Substitutions in a nanobody against a sulfurtransferase

A methionine at the end of a helix, with aromatic rings and charged side chains around it, marked the site on this target, a sulfurtransferase from Gammaproteobacteria. The binder was a 124-residue nanobody. Every structure and every effect on binding described here came from computation, and none was measured.

Target sequence: MPAESRIETLQTDEEGFLLDPADWDRELAEEIARTENIEMTPDHWLVVDFVREYYEMRHSVPENRTLLRYLKERLGEEKATRKRLHALFPYGYGRQACKIAGMRKPRKLMLDV

Starting nanobody: EVQLLESGGGEVQPGGSLRLSCAASGFVSDNDFESWYRQAPGKQREWVSIIEPDGSTEYAESVKGRFTISRDNAKNTLYLQMSSLRAEDTAVYYCARLVIWRDSSYYYRPKVYWGQGTLVTVKP

Here is the predicted structure of the unmutated complex.
């Protein structure tokens, strides 16, 4: 592999969303996160893993209340806040977590806050 | 390991009703997301309905008003009550469960499990 990046050799859309989900692994996810100025932490992975699995089941991005309920069960109520979620993903979990999760850009993401 | 088993499929006349069941075994929780899909012959699998941990439900437009998703957490069983059935509802129906582990285990991640399917045939 070139030392520069797998991202440069993979097919993505104009916003950097991966076009082929089969190319994804956790190492690629960390590389994508760095392009978003995010260093992955365990809390980041909880969100990314959930969004990826939720998408497999539902083909959509979880609503804010759904994600916060999941985080409450995993991290406790203190960390299950919109403020904490914004701290993890400053430009929105729908954009940033979905990109890091290797999802194709969902159509609803363009219409959502 | 979680296993899902659908039942309740069969032949039915147009306008008839069926209730599908999906029994879950293994380690599951009240925080799981549960959903129904179907696949008609020669078509791609399509989403039918979901019930979320808080009890909220959503349906594909093609089944709204005719199908009702519900569950019994004491029995770890998901249901799909189907009524006013039409020929285009003929398909193999699958349940899916997104399993959410509680915070007592750092090594388990959310994971989707699928059932084997149950055939529903609506006669012409």
């Amino acid at each position: 592999m070139p030392a520069e990046s797998r991202i440069e050799t993979l097919q993505t859309d104009e916003e950097g969303f991966l076009l082929d989900p089969a190319d994804w692994d956790r190492e690629l996810a960390e590389e994508i996160a760095r392009t978003e100025n995010i260093e992955m932490t365990p809390d980041h992975w909880l969100v990314v893993d959930f969004v990826r699995e939720y998408y497999e089941m539902r083909h959509s991005v979880p609503e804010n209340r759904t994600l916060l309920r999941y985080l409450k069960e995993r991290l406790g109520e203190e960390k299950a806040t919109r403020k904490r979620l914004h701290a993890l993903f400053p430009y929105g979990y729908g954009r940033q977590a979905c990109k890091i999760a290797g999802m194709r850009k969902p159509r609803k993401l363009m219409l959502d806050v | 390991e979680v296993q899902l088993l659908e039942s309740g499929g069969g032949e039915v006349q147009p306008g008839g009703s069926l209730r599908l069941s999906c029994a879950a075994s293994g380690f599951v929780s009240d925080n799981d997301f549960e959903s129904w899909y179907r696949q008609a012959p020669g078509k791609q699998r399509e989403w039918v309905s979901i019930i979320e941990p808080d009890g909220s439900t959503e349906y594909a437009e093609s089944v709204k008003g005719r199908f009702t998703i519900s569950r019994d957490n004491a029995k770890n069983t998901l249901y799909l009550q189907m009524s006013s059935l039409r020929a285009e509802d003929t398909a193999v129906y699958y349940c899916a469960r997104l399993v959410i582990w509680r915070d007592s285990s750092y090594y388990y991640r959310p994971k989707v499990y699928w059932g084997q399917g149950t055939l529903v045939t609506v006669k012409p």

Residues were numbered sequentially along each chain, not by an antibody scheme. In the starting model, that methionine, target Met57, lay among binder Phe33, Ser35, Tyr37, Leu98 and Val112. The target's Phe50, Tyr54 and Tyr70 offered an aromatic surface to CDR1 and CDR3, while its Arg58, Arg65 and Arg69 faced CDR2. Each step was made on, and compared with, the best design so far, called the reference.

1. With Pro110→Lys, the binder was predicted to hold the target less tightly. This CDR3 proline had rested against target Asp49, Phe50 and Glu53. A lysine might seem suited to the two acids, but the variant could not be placed reliably. The compact ring and its restraint on the backbone probably mattered more than added charge.

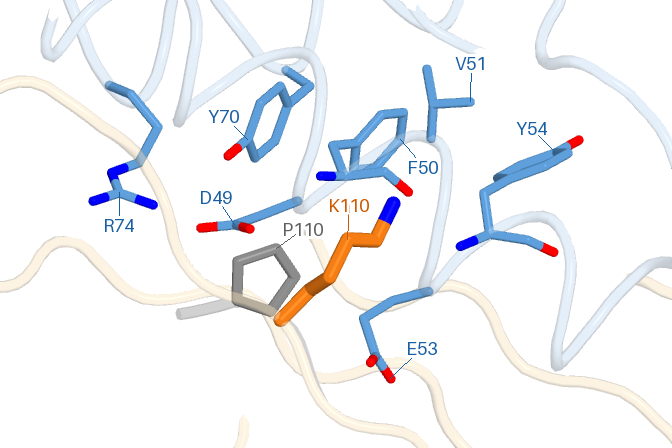
Pro110→Lys overlaid on the reference pose near target Asp49, Phe50 and Glu53, with the old side chain gray, the new one orange and target residues blue. Throughout, dashed lines are the polar contacts of just the one model drawn; the description keeps to bonds found in a majority of the models.

2. The Val112→Trp form performed worse than the reference in the calculation. Val112, in CDR3, had touched target Glu53, Glu56 and Met57 while its backbone hydrogen-bonded to Glu53. No dependable arrangement emerged with tryptophan, whose indole may have been too large for so close an approach.

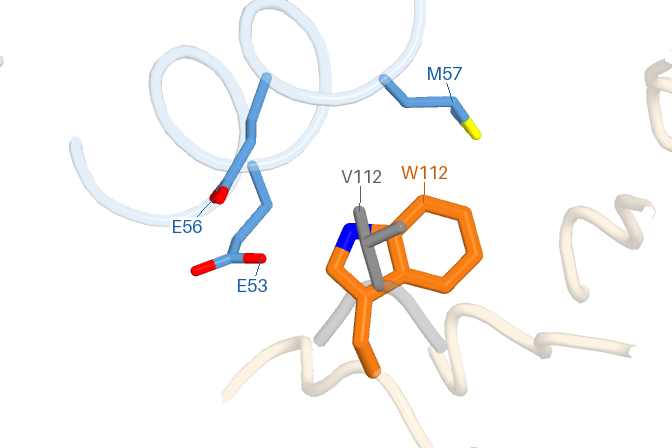
Val112→Trp beside target Glu53, Glu56 and Met57.

3. For Glu52→Asp/Val112→Thr, the predicted strength of binding fell. Glu52, in CDR2, had hydrogen-bonded to target Tyr54 and Thr66, and aspartate offered less reach. Threonine kept roughly the shape of valine but added a hydroxyl where the binder had met target Met57. The modelled complex was uncertain, and the two effects could not be separated.

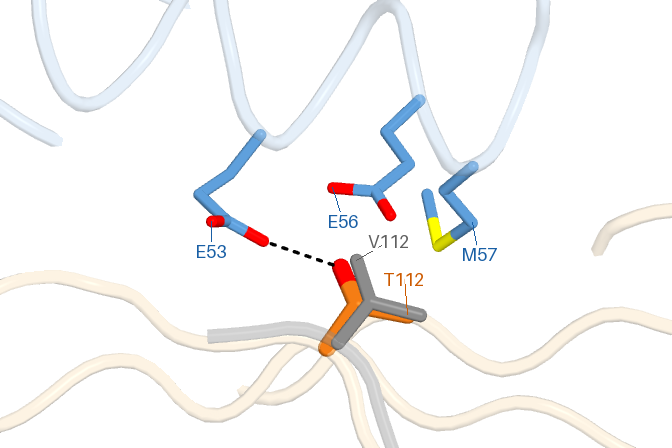
The Val112→Thr substitution with target Glu53, Glu56 and Met57.

4. The Glu34→Met variant had far stronger predicted binding and became the reference. In CDR1, Glu34 had made no consistent target contact, and methionine only grazed target Met57. Elsewhere, binder Ser35 gained a hydrogen bond to the Met57 backbone, binder Ile50 met target Tyr54 as binder Leu98 left it, and binder Asp54 settled against target Arg69. The benefit therefore looked indirect, perhaps from better packing within the nanobody once the charge was gone.

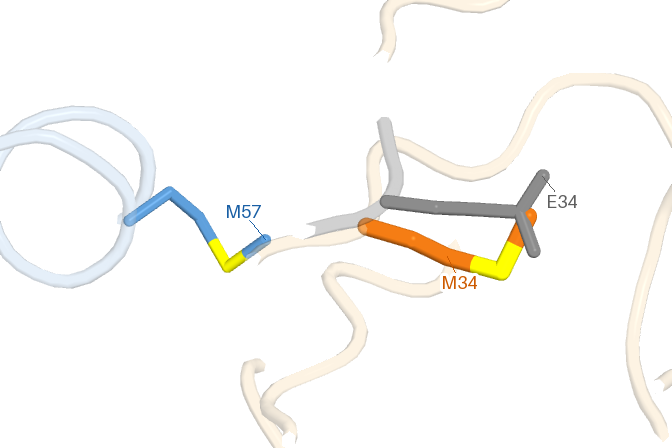
Glu34→Met with target Met57.

5. With Ser104→Tyr, the binder appeared in the model to bind about as tightly as before. The CDR3 serine had only brushed target Arg74, whereas tyrosine lay against Arg74, Leu75 and Gly76. The extra contact brought no clear advantage, suggesting that this patch contributed little, and serine was retained.

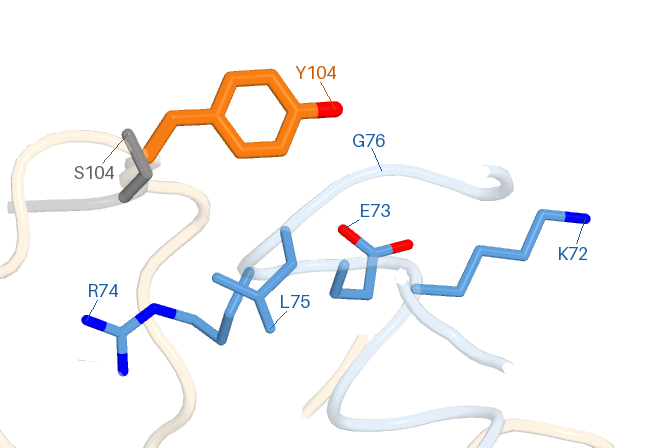
Ser104→Tyr near target Arg74, Leu75 and Gly76.

6. Against the target, the Glu52→Asp form was computed to perform far worse than the reference. Binder Glu52 had by now a salt bridge to target Arg65 as well as its hydrogen bonds to Tyr54 and Thr66. Aspartate kept the charge but gave no trustworthy complex, which suggested that the carboxylate needed the extra methylene to reach its partners.

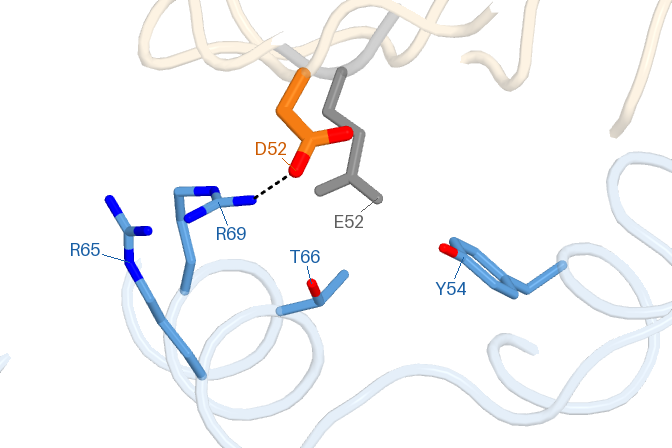
Glu52→Asp among target Tyr54, Arg65, Thr66 and Arg69.

7. For Ser35→Ile, modelled binding weakened. Isoleucine at this CDR1 position touched target Met57 and Arg58 but had no hydroxyl to bond to the Met57 backbone. Binder Phe33 and Pro110 gained some packing, yet binder Tyr37 lost its hydrogen bond to the target Glu56 backbone, and binder Ile50 and Glu52 both lost their interactions with target Tyr54. The branched side chain seemed to unsettle its neighbours.

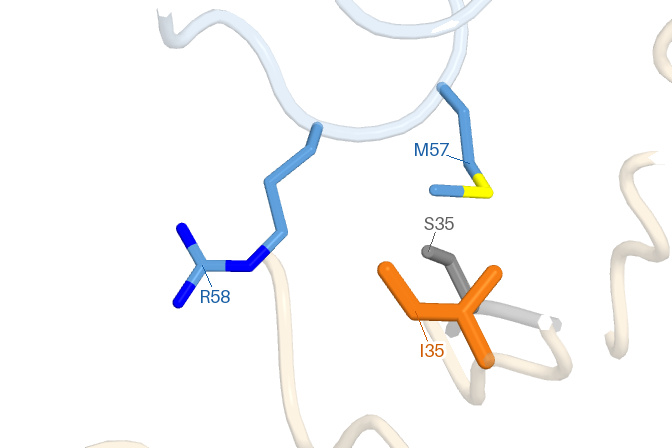
Ser35→Ile beside target Met57 and Arg58.

8. Binding of the Ala96→Trp/Val112→His variant was predicted to be far weaker than that of the reference. Both original CDR3 residues had lain against target Met57, and Val112 also against Glu53. Two larger rings plausibly crowded the methionine, although the variant had no reliable placement and neither substitution could be blamed alone.

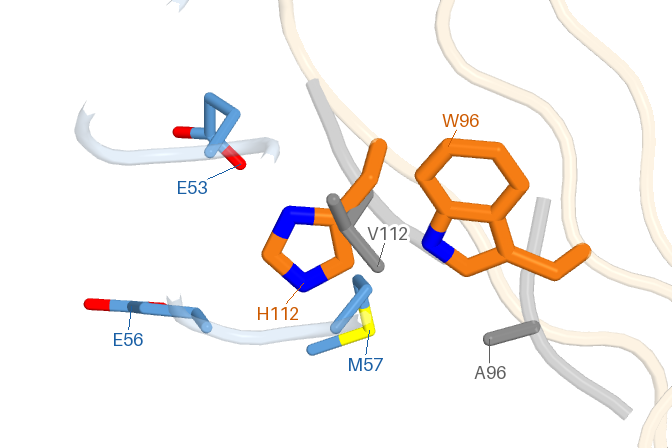
Ala96→Trp/Val112→His with target Glu53, Glu56 and Met57.

9. With Phe33→Ser/Pro110→Arg, the binder was expected to bind far less tightly. Phe33, in CDR1, had covered target Phe50, Tyr54 and Thr66, and binder Pro110 had met target Asp49 and Glu53. The model settled on no convincing complex. Losing the aromatic packing, the rigid proline or both could have accounted for the drop.

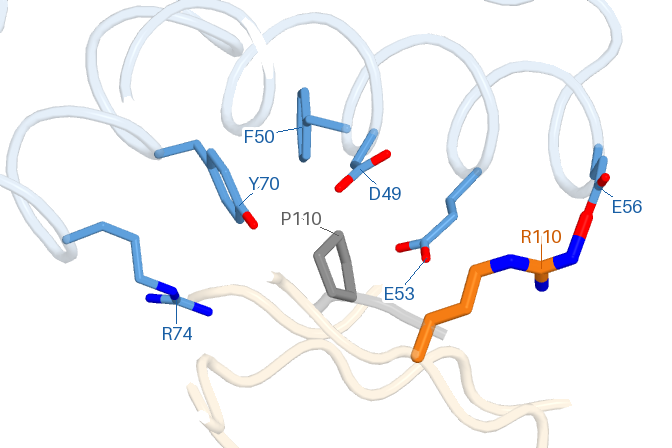
The Pro110→Arg substitution near target Asp49, Phe50 and Glu53.

10. The Glu58→Asp form performed on a par with the reference in the prediction and was not carried forward. Either acid at this CDR2 position formed a salt bridge with target Arg58, whose flexible side chain presumably accommodated the difference in length. Aspartate also avoided the close approach to the like-charged target Glu63, without evident benefit.

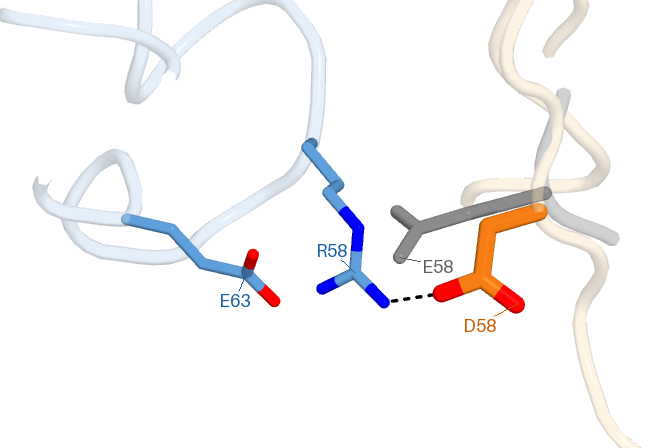
Binder Glu58→Asp with target Arg58 and Glu63.

11. For Ser56→Thr/Arg97→Ser, the computed strength of binding dropped sharply. Ser56, in CDR2, had hydrogen-bonded to target Arg65, while Arg97, at the base of CDR3, had scarcely reached target Met57. These modest contacts did not explain so large a loss, and the variant's position remained unresolved. The binder's arginine may have supported the CDR3 loop, but it was never changed alone.

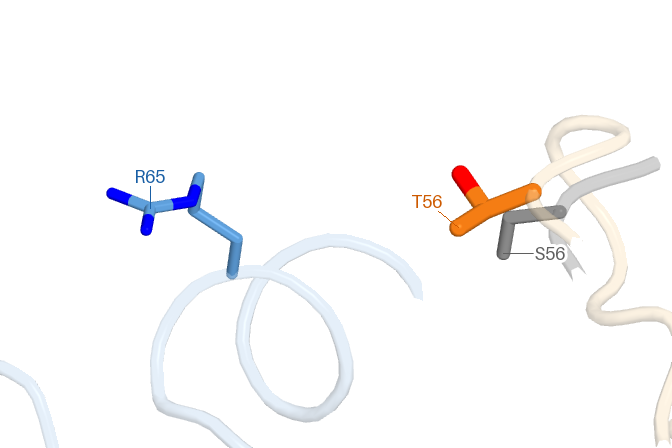
The Ser56→Thr substitution beside target Arg65.

12. The Glu52→Asp/Ser105→Gly variant had weaker predicted binding than the reference. Binder Asp52 only skimmed target Thr66, without the glutamate's hydrogen bonds or salt bridge, and glycine in CDR3 lost the backbone hydrogen bond that Ser105 had made to target Arg74. The hydrogen bond from binder Ser35 to target Met57 and the salt bridge from binder Asp54 to target Arg65 also disappeared. This fitted a need for glutamate's reach, though it left unexplained why the loss was milder than with aspartate alone.

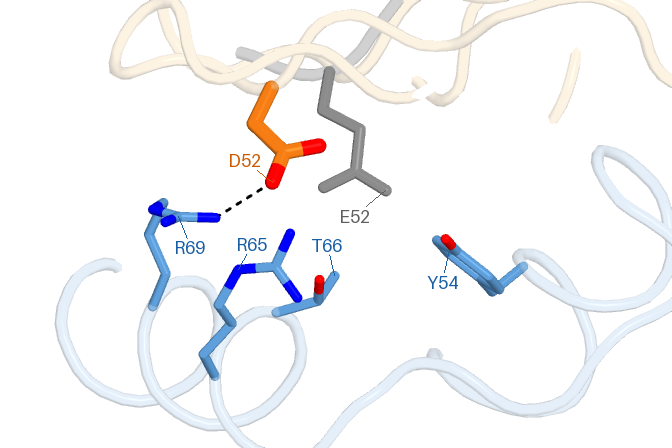
The Glu52→Asp substitution with target Tyr54, Arg65, Thr66 and Arg69.

13. With Pro53→Tyr, the modelled binder held the target far less tightly. The CDR2 proline had hardly touched target Arg69, whereas tyrosine lay along it and hydrogen-bonded to its backbone. Binder Leu98 and Pro110 gained packing too. However, binder Ser35 lost its bond to target Met57, and binder Ile50 and Ile100 came away from target Tyr54 and Phe50, respectively. The local gain apparently came at the cost of the wider fit.

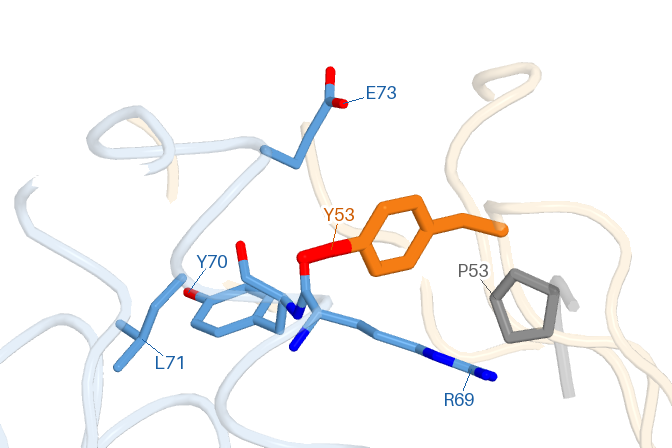
Pro53→Tyr near target Arg69, Tyr70 and Glu73.

14. The Ile100→Pro form was predicted to fare far worse than the reference. Ile100, in CDR3, had sat against the rings of target Phe50 and Tyr70. Proline removed a backbone NH and restricted the main chain, so it may have distorted the loop, although no credible complex was available to show this.

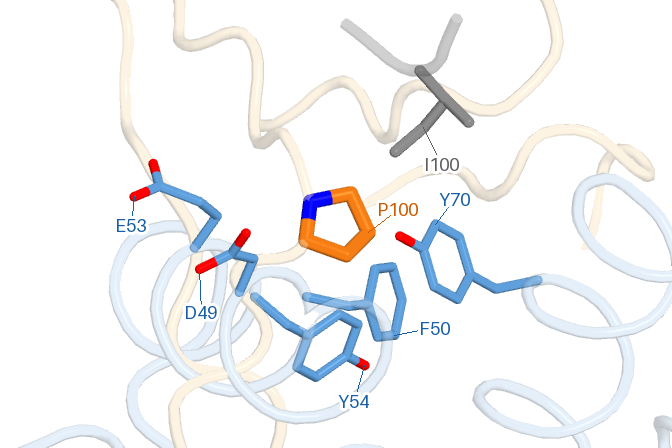
Ile100→Pro overlaid on the reference pose near target Phe50, Tyr54 and Tyr70.

15. For Glu52→Trp, the expected strength of binding shrank greatly. A bulky, neutral indole could not reproduce the carboxylate's interactions with target Tyr54, Arg65 and Thr66, and the binder could no longer be positioned with confidence. Together with the aspartate variants, this pointed to a position sensitive to both size and polar chemistry.

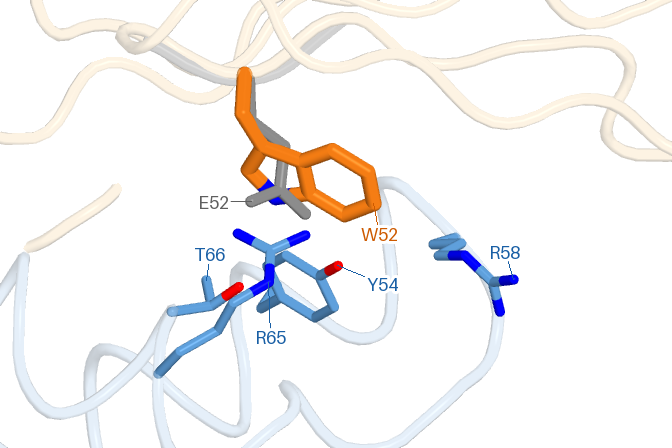
Glu52→Trp overlaid on the reference pose among target Tyr54, Arg58, Arg65 and Thr66.

16. Predicted binding of the Asn31→Lys/Ser56→Lys variant was stronger than that of the reference, and both lysines were carried forward. In CDR1, Asn31 had made only glancing contact with target Arg69 and Glu73, whereas Lys31 lay against Glu73 and formed a salt bridge. In CDR2, Lys56 exchanged the serine's hydrogen bond to target Arg65 for a salt bridge with target Glu63. Charge pairing was the likely benefit, though each lysine's share remained unknown.

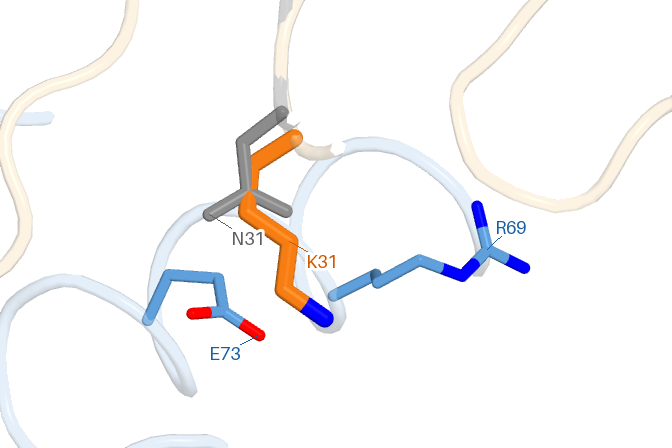
The Asn31→Lys substitution with target Arg69 and Glu73.

17. With Ile100→Thr, the binder was predicted to bind more tightly, and this variant became the reference. Threonine gave up contact with target Phe50 but stayed against Tyr70 and hydrogen-bonded to it. Binder Phe33, Tyr37 and Tyr108 gained packing on target Tyr70, Glu56 and Leu46, respectively, while the backbones of binder Trp101, Ser105 and Tyr108 lost hydrogen bonds to target Arg74. Unlike proline, threonine kept the backbone NH and β-branching, and its hydroxyl probably helped CDR3 settle differently.

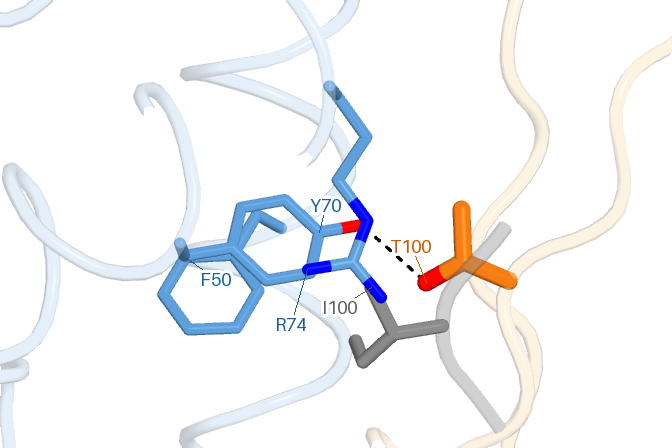
Ile100→Thr with target Phe50, Tyr70 and Arg74.

The best design overall carried Asn31→Lys/Glu34→Met/Ser56→Lys/Ile100→Thr. Its predicted binding was far stronger than that of the starting nanobody, and its interface was modelled with confidence.

Final nanobody: EVQLLESGGGEVQPGGSLRLSCAASGFVSDKDFMSWYRQAPGKQREWVSIIEPDGKTEYAESVKGRFTISRDNAKNTLYLQMSSLRAEDTAVYYCARLVTWRDSSYYYRPKVYWGQGTLVTVKP

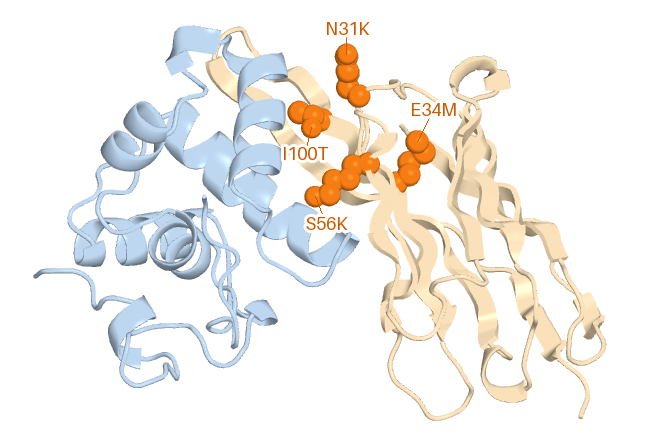
The whole final complex, with the target pale blue, the binder pale orange and the side chains that differ from the start shown as orange spheres.

The predictions favored a binder that fitted closely around target Met57 and the neighbouring aromatic rings. On the binder, that meant a small hydrogen-bonding serine at 35, compact nonpolar residues at 96 and 112, and proline at 110, with Phe33 and Leu98 covering the rings. Methionine was strongly preferred to glutamate at 34, despite making almost no target contact. At 100, threonine bonding to target Tyr70 did better than purely hydrophobic packing.

Around this core, the predictions favored charges of the right sign and reach. Binder position 52 did best as glutamate, directed at target Tyr54 and Thr66, whereas position 58 accepted either acid opposite target Arg58. Lysines at 31 and 56, tested only as a pair, suited target Glu73 and Glu63. The changes to avoid in the binder were added bulk around the target's methionine, shortening or enlarging Glu52, tyrosine in place of Pro53, a long basic residue in place of Pro110, and proline at 100. A larger side chain's new contacts did not pay in these models when the hydrogen bond from binder Ser35 to the target Met57 backbone was lost.